The target is a TumE family protein from a toxin-antitoxin system of Halorussus. Its binding site combines a strand surface, including L7, V8, Y10 and D12, with a helical face that carries oily M81 and L88 alongside acidic E82, D85 and D92.

Target sequence: MADEDTLVQYTDEHADGTIERVFIRHTDDEADYPSGWRYSLHYGTKEGETIVRYDNAHEATKGHERHAGEQVTTIDFPGMMELYDRFLTEIDRHRR

The starting design is an 89-residue minibinder that meets this site with helices 1 and 4: SLKEIVEKMFSRQASFLGMSKEEFEELLKEAEKKMDEETRRIYKKIRRILEKGVGDISKEELLAQQGRFFRWLLKFARKYRAEERRRAQ

In silico complex, binder last:
Amino acid sequence: MADEDTLVQYTDEHADGTIERVFIRHTDDEADYPSGWRYSLHYGTKEGETIVRYDNAHEATKGHERHAGEQVTTIDFPGMMELYDRFLTEIDRHRR
Amino acid sequence: SLKEIVEKMFSRQASFLGMSKEEFEELLKEAEKKMDEETRRIYKKIRRILEKGVGDISKEELLAQQGRFFRWLLKFARKYRAEERRRAQ
């Protein structure tokens, strides 16, 4: 259940059968999340396949990750607003 | 209370966008002019809770609706700020 530090938390199923699942929260856990954010920005199939995902579950050791299919890369964190906007733009292009 | 949840969520949204309370209220006023039907329906539900303290909605669903609203608002806010920078030049 979302708590008081939550900025967004939702799951939406799109008409084409893809799933958008997002959470973004602020966190004071500076040791594990130096950015001050804990997030997962997921776009995939309803069968569970990831098309693209950005997450920082292991920020302190692995940084900020982008998952695309089987490919995993570390990105430079552009800020939470910029990353969320980038994700939304990226999935709009994918759904065209 | 549901009203307090809405107030806190809007406060987080304003802070996230780097806006004062007054700037955020102006943003919402301008955004309301441009909302599509679905976004407007969500926004009116949220506003009713904020203004009248009533809503037939669970806490979990309210937070999800606030998130969906913010998804739209973020896109609007970035265009709005870009337009203001252009006019200031």
């Amino acid at each position: 259940m979302a708590d008081e530090d939550t900025l967004v938390q939702y799951t939406d199923e799109h008409a084409d059968g893809t799933i958008e699942r997002v959470f973004i929260r602020h966190t004071d856990d500076e040791a594990d999340y130096p950015s001050g954010w804990r997030y997962s920005l997921h776009y995939g199939t309803k069968e569970g396949e990831t098309i693209v995902r950005y997450d920082n579950a292991h920020e302190a050791t692995k940084g900020h990750e982008r998952h695309a299919g089987e490919q995993v890369t570390t990105i430079d964190f552009p800020g939470m607003m910029e990353l969320y906007d980038r994700f939304l733009t990226e999935i709009d292009r994918h759904r065209r | 209370s549901l009203k307090e949840i809405v107030e806190k969520m809007f406060s987080r949204q304003a802070s996230f966008l780097g806006m004062s309370k007054e700037e955020f209220e102006e943003l919402l006023k301008e955004a309301e002019k441009k909302m599509d039907e679905e976004t407007r329906r969500i926004y009116k539900k949220i506003r009713r809770i904020l203004e009248k303290g009533v809503g037939d909605i669970s806490k979990e669903e309210l937070l999800a609706q606030q998130g969906r609203f913010f998804r739209w608002l973020l896109k609007f806010a970035r265009k709005y700020r870009a337009e203001e920078r252009r006019r200031a030049q």

Every structure and binding outcome here comes from computation, with no experiment behind it. Swaps are always in the binder, and each variant is compared with the parent sequence, the best design so far.

Q: Would Q to P at position 13 change how the binder holds the target?

A: Yes, it is predicted to bind more weakly. The binder's Q13, in helix 1, only grazes target L7, and proline makes no lasting contact. The pose shifts, and binder R12 trades its hydrogen bonds to the target backbone for a salt bridge with D5. Proline probably distorts the helix.

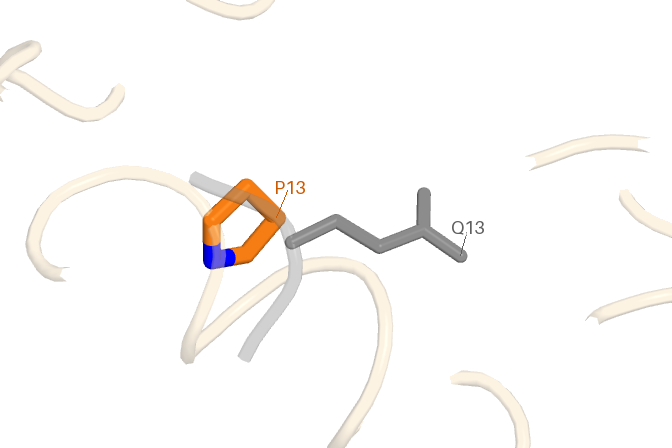
Q to P at position 13, with the old binder laid onto the new pose, the old side chain gray, the new one orange and no target residue (blue in these close-ups) near enough to draw. The close-ups each come from a single predicted structure, whose polar contacts are dashed; some don't hold up in repeat predictions, and the text doesn't count them.

Q: What are E to K at position 60 and R to A at position 78 likely to do to binding?

A: Likely nothing, so the parent sequence stays. Both lie in helix 4, where position 60 just brushes target M1 either way. Alanine gives up R78's salt bridges to target E82 and D85, and the pose shifts. Those bridges may be dispensable, though the paired swap could mask a cost.

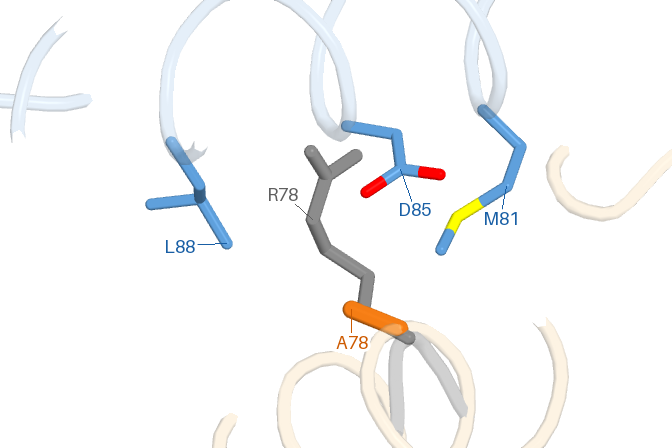
R to A at position 78 near target M81, D85 and L88, with the old binder laid onto the new pose.

Q: Does L to F at position 74 weaken binding?

A: No, it strengthens predicted binding, and F74 enters the parent sequence. Leucine here in helix 4 rests against target M81, Y84 and D85. Phenylalanine keeps these and reaches L88, so the larger ring seems to fill this mostly oily patch better. Next door, binder K75 moves its salt bridge from target D85 to D92.

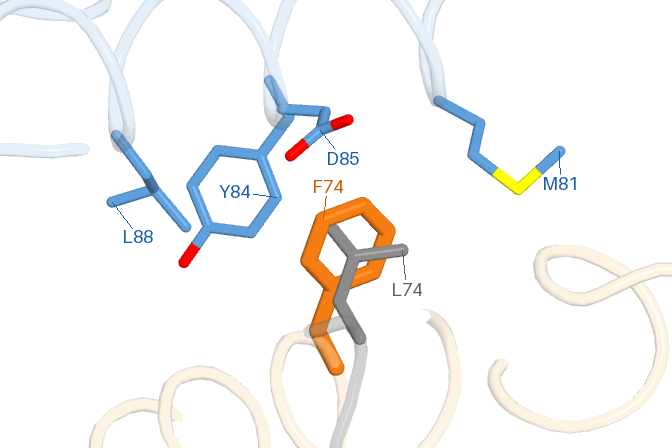
L to F at position 74, with target M81, Y84, D85 and L88.

Q: Is K to R at position 75 expected to enhance or reduce affinity?

A: It is expected to do neither, and lysine stays. Both side chains lie along target L88 and pair with D92, suggesting that either long, positive residue serves.

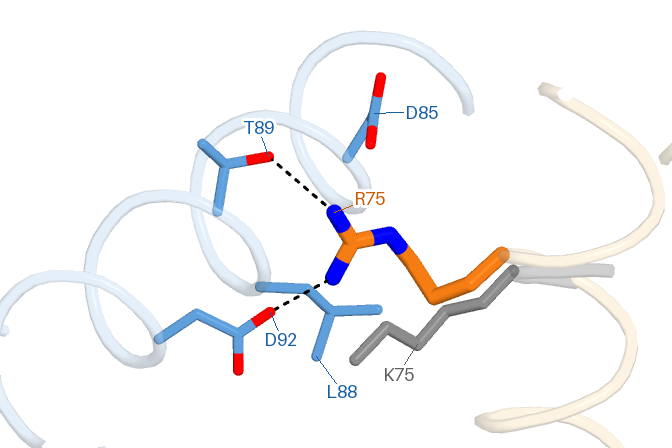
K to R at position 75, with target D85, L88, T89 and D92.

Q: Does binding rise after Q to N at position 66?

A: No, predicted binding stays flat, and glutamine is retained. In this parent sequence, either amide on helix 4 only skims target L7, so shortening it apparently sacrifices little.

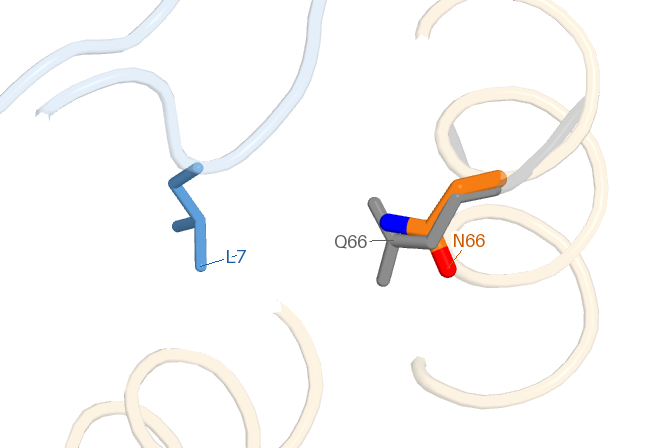
Q to N at position 66, with target L7.

Q: Would F to H at position 16 make the binder behave any differently?

A: Yes, it is predicted to bind far more weakly. The binder's F16, in helix 1, nestles among target L7, W37, M80 and M81. With histidine, the binder cannot be placed reliably, so there are no new contacts to read. A smaller, polar ring probably suits this hydrophobic pocket poorly.

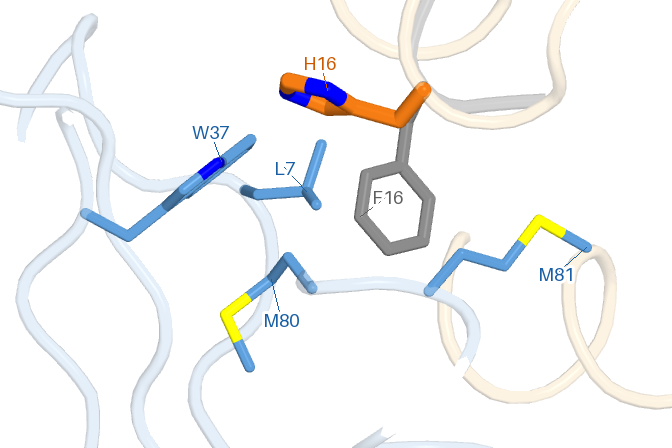
F to H at position 16, with target L7, W37, M80 and M81.

Q: What is Q to F at position 13 likely to do?

A: Likely enhance binding, and F13 is carried forward. Where glutamine grazes target L7, phenylalanine settles against it, plausibly covering more nonpolar surface. Other contacts rearrange too: binder I5 and K59 engage target E4, while binder F70 eases away from target L7 and V8.

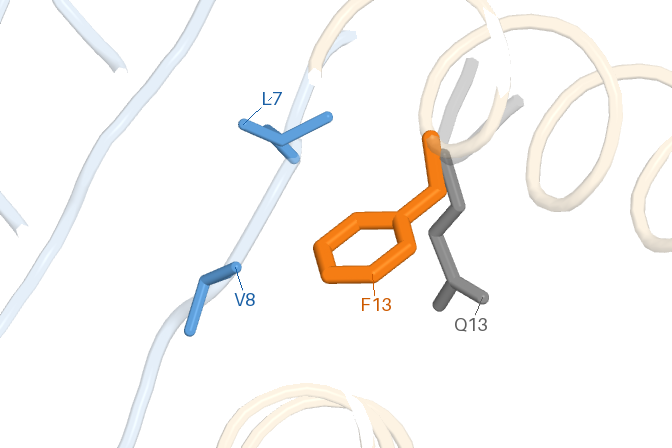
Q to F at position 13, with target L7 and V8.

Q: Do F to E at position 16 and Q to E at position 66 weaken binding?

A: Yes, the prediction is weaker. Binder E16 still touches target L7, W37 and M81 and hydrogen-bonds to H26, but loses M80 and Y84. In the current parent sequence, Q66 hydrogen-bonds to the backbone of target L7 and Q9, and glutamate loses those bonds. Either a charge in an oily pocket or a missing hydrogen-bond donor could be responsible.

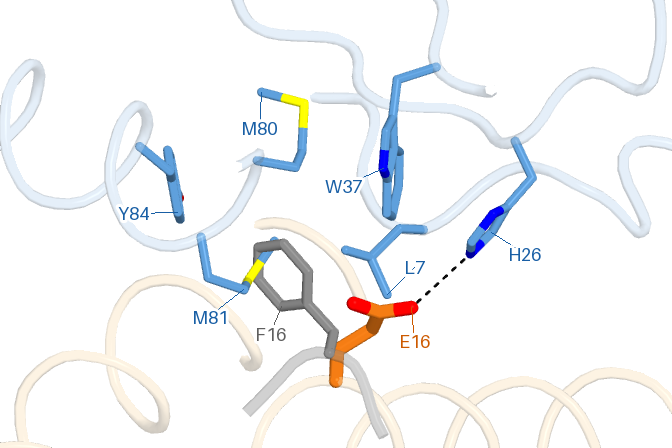
F to E at position 16, with target L7, H26, W37, M80, M81 and Y84.

Q: Are G to Y at position 67 and F to M at position 74 expected to enhance or reduce affinity?

A: They are expected to reduce it greatly. Binder G67, in helix 4, sits lightly against the target strand. Tyrosine presses on target T6, V8 and Q9, and binder Q66 loses its backbone bonds. Methionine at 74 keeps target Y84 and gains V8, but abandons M81, D85 and L88. Crowding at the strand and poorer filling at the helix may both contribute.

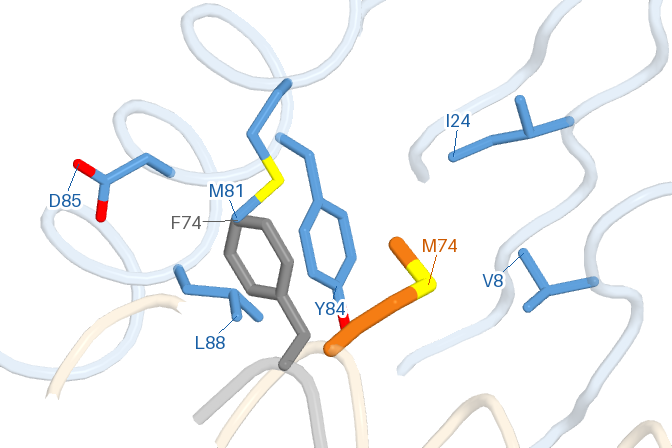
F to M at position 74, with target V8, I24, M81, Y84, D85 and L88.

Q: Does binding rise after M to Q at position 9?

A: No, predicted binding falls sharply. Binder M9, in helix 1, has no regular contact with the target. Glutamine gains a hydrogen bond to the backbone of target T6, yet binder Q66 loses its bonds to the strand. Methionine may support the binder's own packing, but the contacts alone don't explain so large a drop.

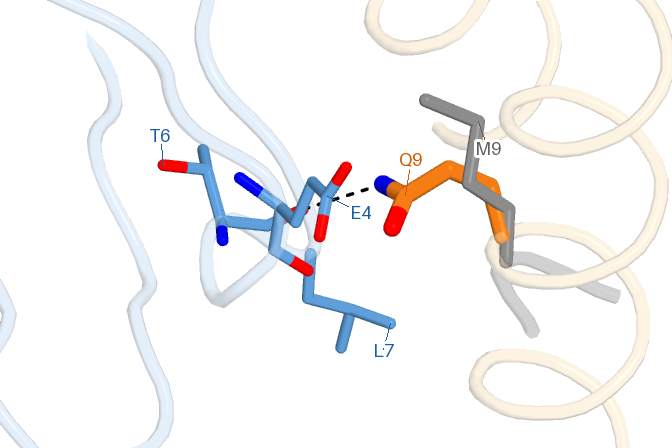
M to Q at position 9, with target E4, T6 and L7.

Q: Would R to K at position 81 alter binding?

A: No, the modelled binding is essentially the same, and arginine stays. Either residue on helix 4 only brushes the target's M81, as fits a position at the rim.

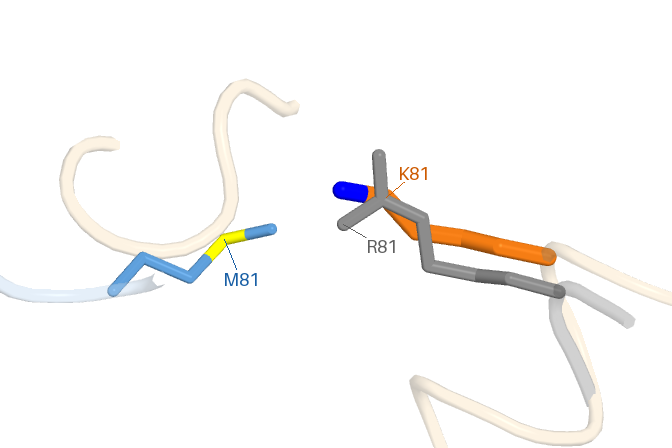
R to K at binder position 81, with target M81.

Q: What are L to F at position 17 and R to Q at position 68 likely to do?

A: Likely diminish binding. Position 17, in helix 1, remains marginal to target M81. In helix 4, neutral glutamine loses R68's salt bridge with target D12, and elsewhere binder F13 slips off target L7. The lost charge pair is a reasonable suspect, though it is not tested alone.

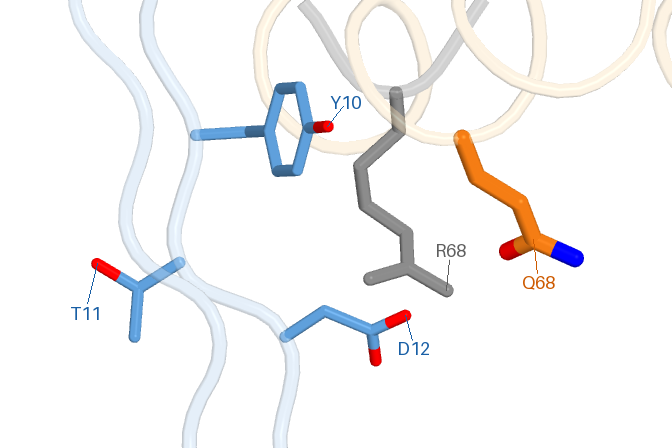
R to Q at position 68, with target Y10, T11 and D12.

Q: Do L to E at position 17 and K to H at position 59 weaken binding?

A: Yes, severely, according to the prediction. Binder E17 skims target M81 as leucine does, but histidine, in helix 4, drops K59's salt bridge with target E4. The pose shifts and binder F13 leaves target L7. The broken bridge may matter, as may a new charge beside the hydrophobic patch.

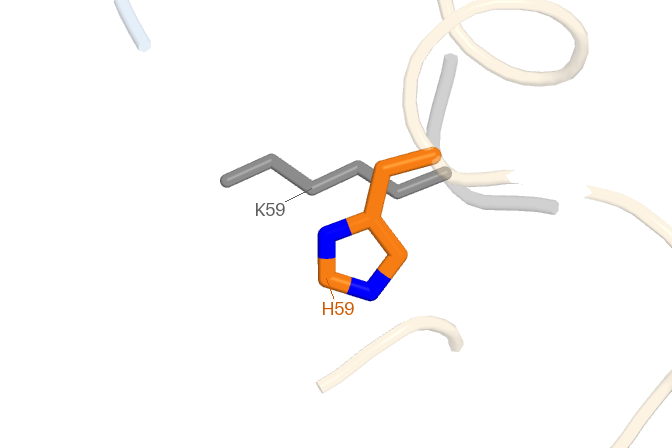
K to H at position 59, with the old binder laid onto the new pose and no target residue near enough to draw.

Q: Are R to K at position 68 and R to D at position 71 expected to enhance or reduce affinity?

A: They are expected to reduce it drastically, and no trustworthy pose emerges. In the parent sequence, R68 pairs with target D12, while R71, a turn along helix 4, lies against target Y10, hydrogen-bonds to it and pairs with E20. Lysine preserves a positive charge, whereas aspartate would face E20 with a like charge, making it the likelier cause.

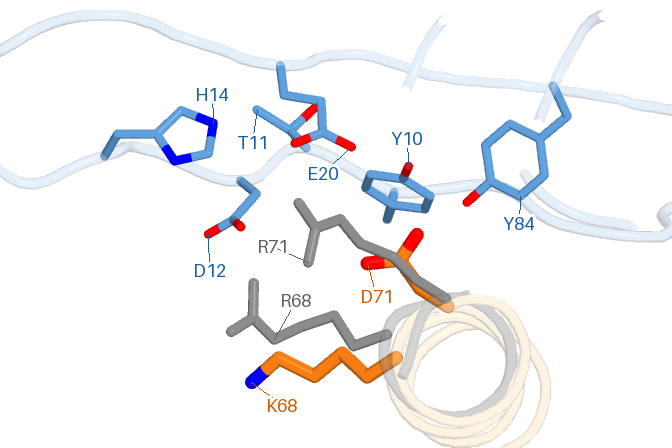
R to D at position 71 and R to K at position 68, laid onto the earlier pose, with target Y10, T11, D12, H14, E20 and Y84.

Q: Does binding rise after F to L at position 70 and R to N at position 81?

A: No, computed binding falls steeply. In helix 4, F70 lightly touches target L7 and V8, and leucine sits against V8 alone, while N81 drifts from target M81. Binder K59 loses target E4, and binder Q66 its bond to the L7 backbone. These modest changes don't fully account for the fall.

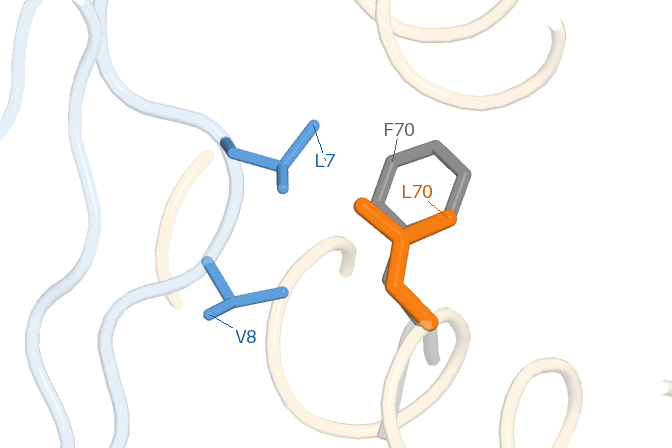
F to L at position 70, with target L7 and V8.

Q: Would Q to S at position 66 and G to N at position 67 change binding?

A: Yes, it is predicted to be far weaker, with no dependable placement of the binder. Serine may be too short to make Q66's bonds to the backbone of target L7 and Q9. Asparagine adds bulk where glycine approaches target V8, Q9 and Y10, so crowding is also plausible, as with tyrosine.

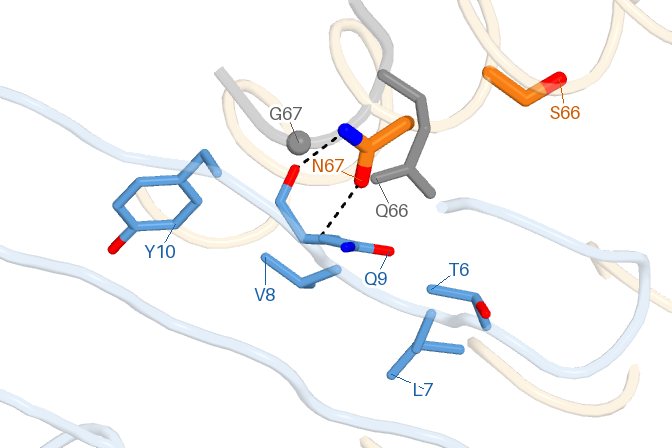
G to N at position 67 and Q to S at position 66, with target T6 through Y10.

Q: What are R to Q at position 12 and F to Y at position 74 likely to do?

A: Likely diminish binding. In helix 1, glutamine loses R12's hydrogen bond to the backbone of target E4 and makes only glancing contacts. Tyrosine keeps target M81, Y84 and L88 and adds a hydrogen bond to D85. That bond evidently cannot offset the pair's cost, whichever swap causes it.

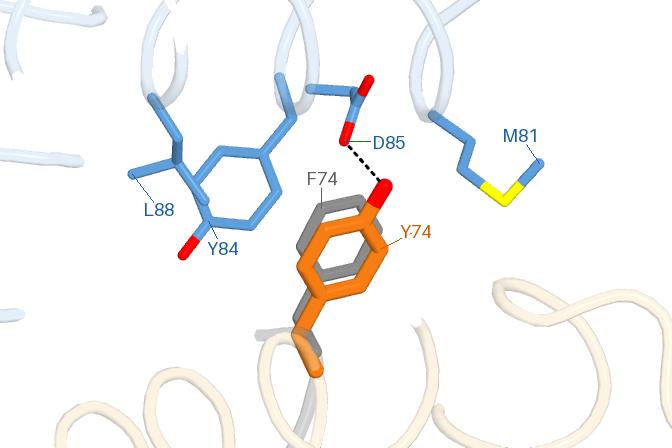
F to Y at position 74, with target M81, Y84, D85 and L88.

Q: Do A to N at position 64 and R to K at position 68 weaken binding?

A: No, they strengthen predicted binding, and both are kept. Alanine at 64, in helix 4, has no stable contact, whereas asparagine rests on target Y10 and hydrogen-bonds to the T11 backbone. Lysine preserves the salt bridge with target D12 and also lies against Y10. Together they seem to grip the strand better, even as binder K59 releases target E4. Lysine's success here also points to D71 as the earlier problem.

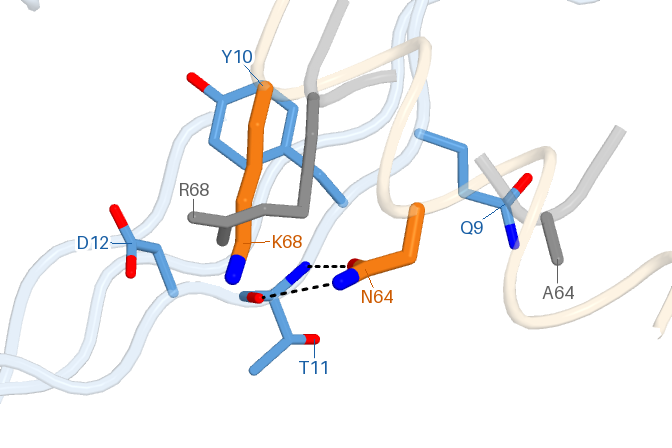
R to K at position 68 and A to N at position 64, with target Q9, Y10, T11 and D12.

The best design overall carries F13, N64, K68 and F74. It has a confidently modelled interface and is predicted to bind far better than the start.

Final sequence: SLKEIVEKMFSRFASFLGMSKEEFEELLKEAEKKMDEETRRIYKKIRRILEKGVGDISKEELLNQQGKFFRWLFKFARKYRAEERRRAQ

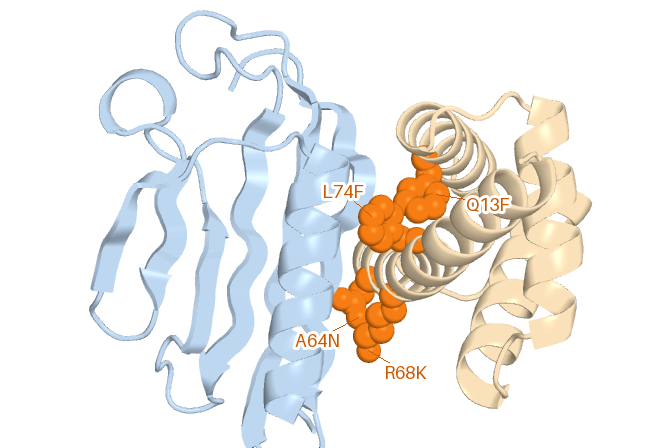
The final complex, with the target pale blue, the binder pale orange and side chains that differ from the start as orange spheres.

So what does this target want? The predictions favor phenylalanine at three binder positions: 13 against target L7, 16 in the pocket of L7, W37, M80 and M81, and 74 against M81, Y84 and L88. Around these they favor positive side chains, with binder K68 facing target D12, R71 facing E20, and lysine or arginine at 75 facing D92. Binder R78 pairs with target E82 and D85 but looks less essential. Along the strand, binder R12 and N64, the latter introduced together with K68, supply hydrogen bonds to the target backbone.

The predictions argue against proline at binder position 13, polar residues at 16 and glutamine in place of M9. Less firmly, since these swaps come in pairs, they discourage an acid at 71, loss of charge at 68, bulk at 67 and replacing F70. A new hydrogen bond alone is no promise of better predicted binding.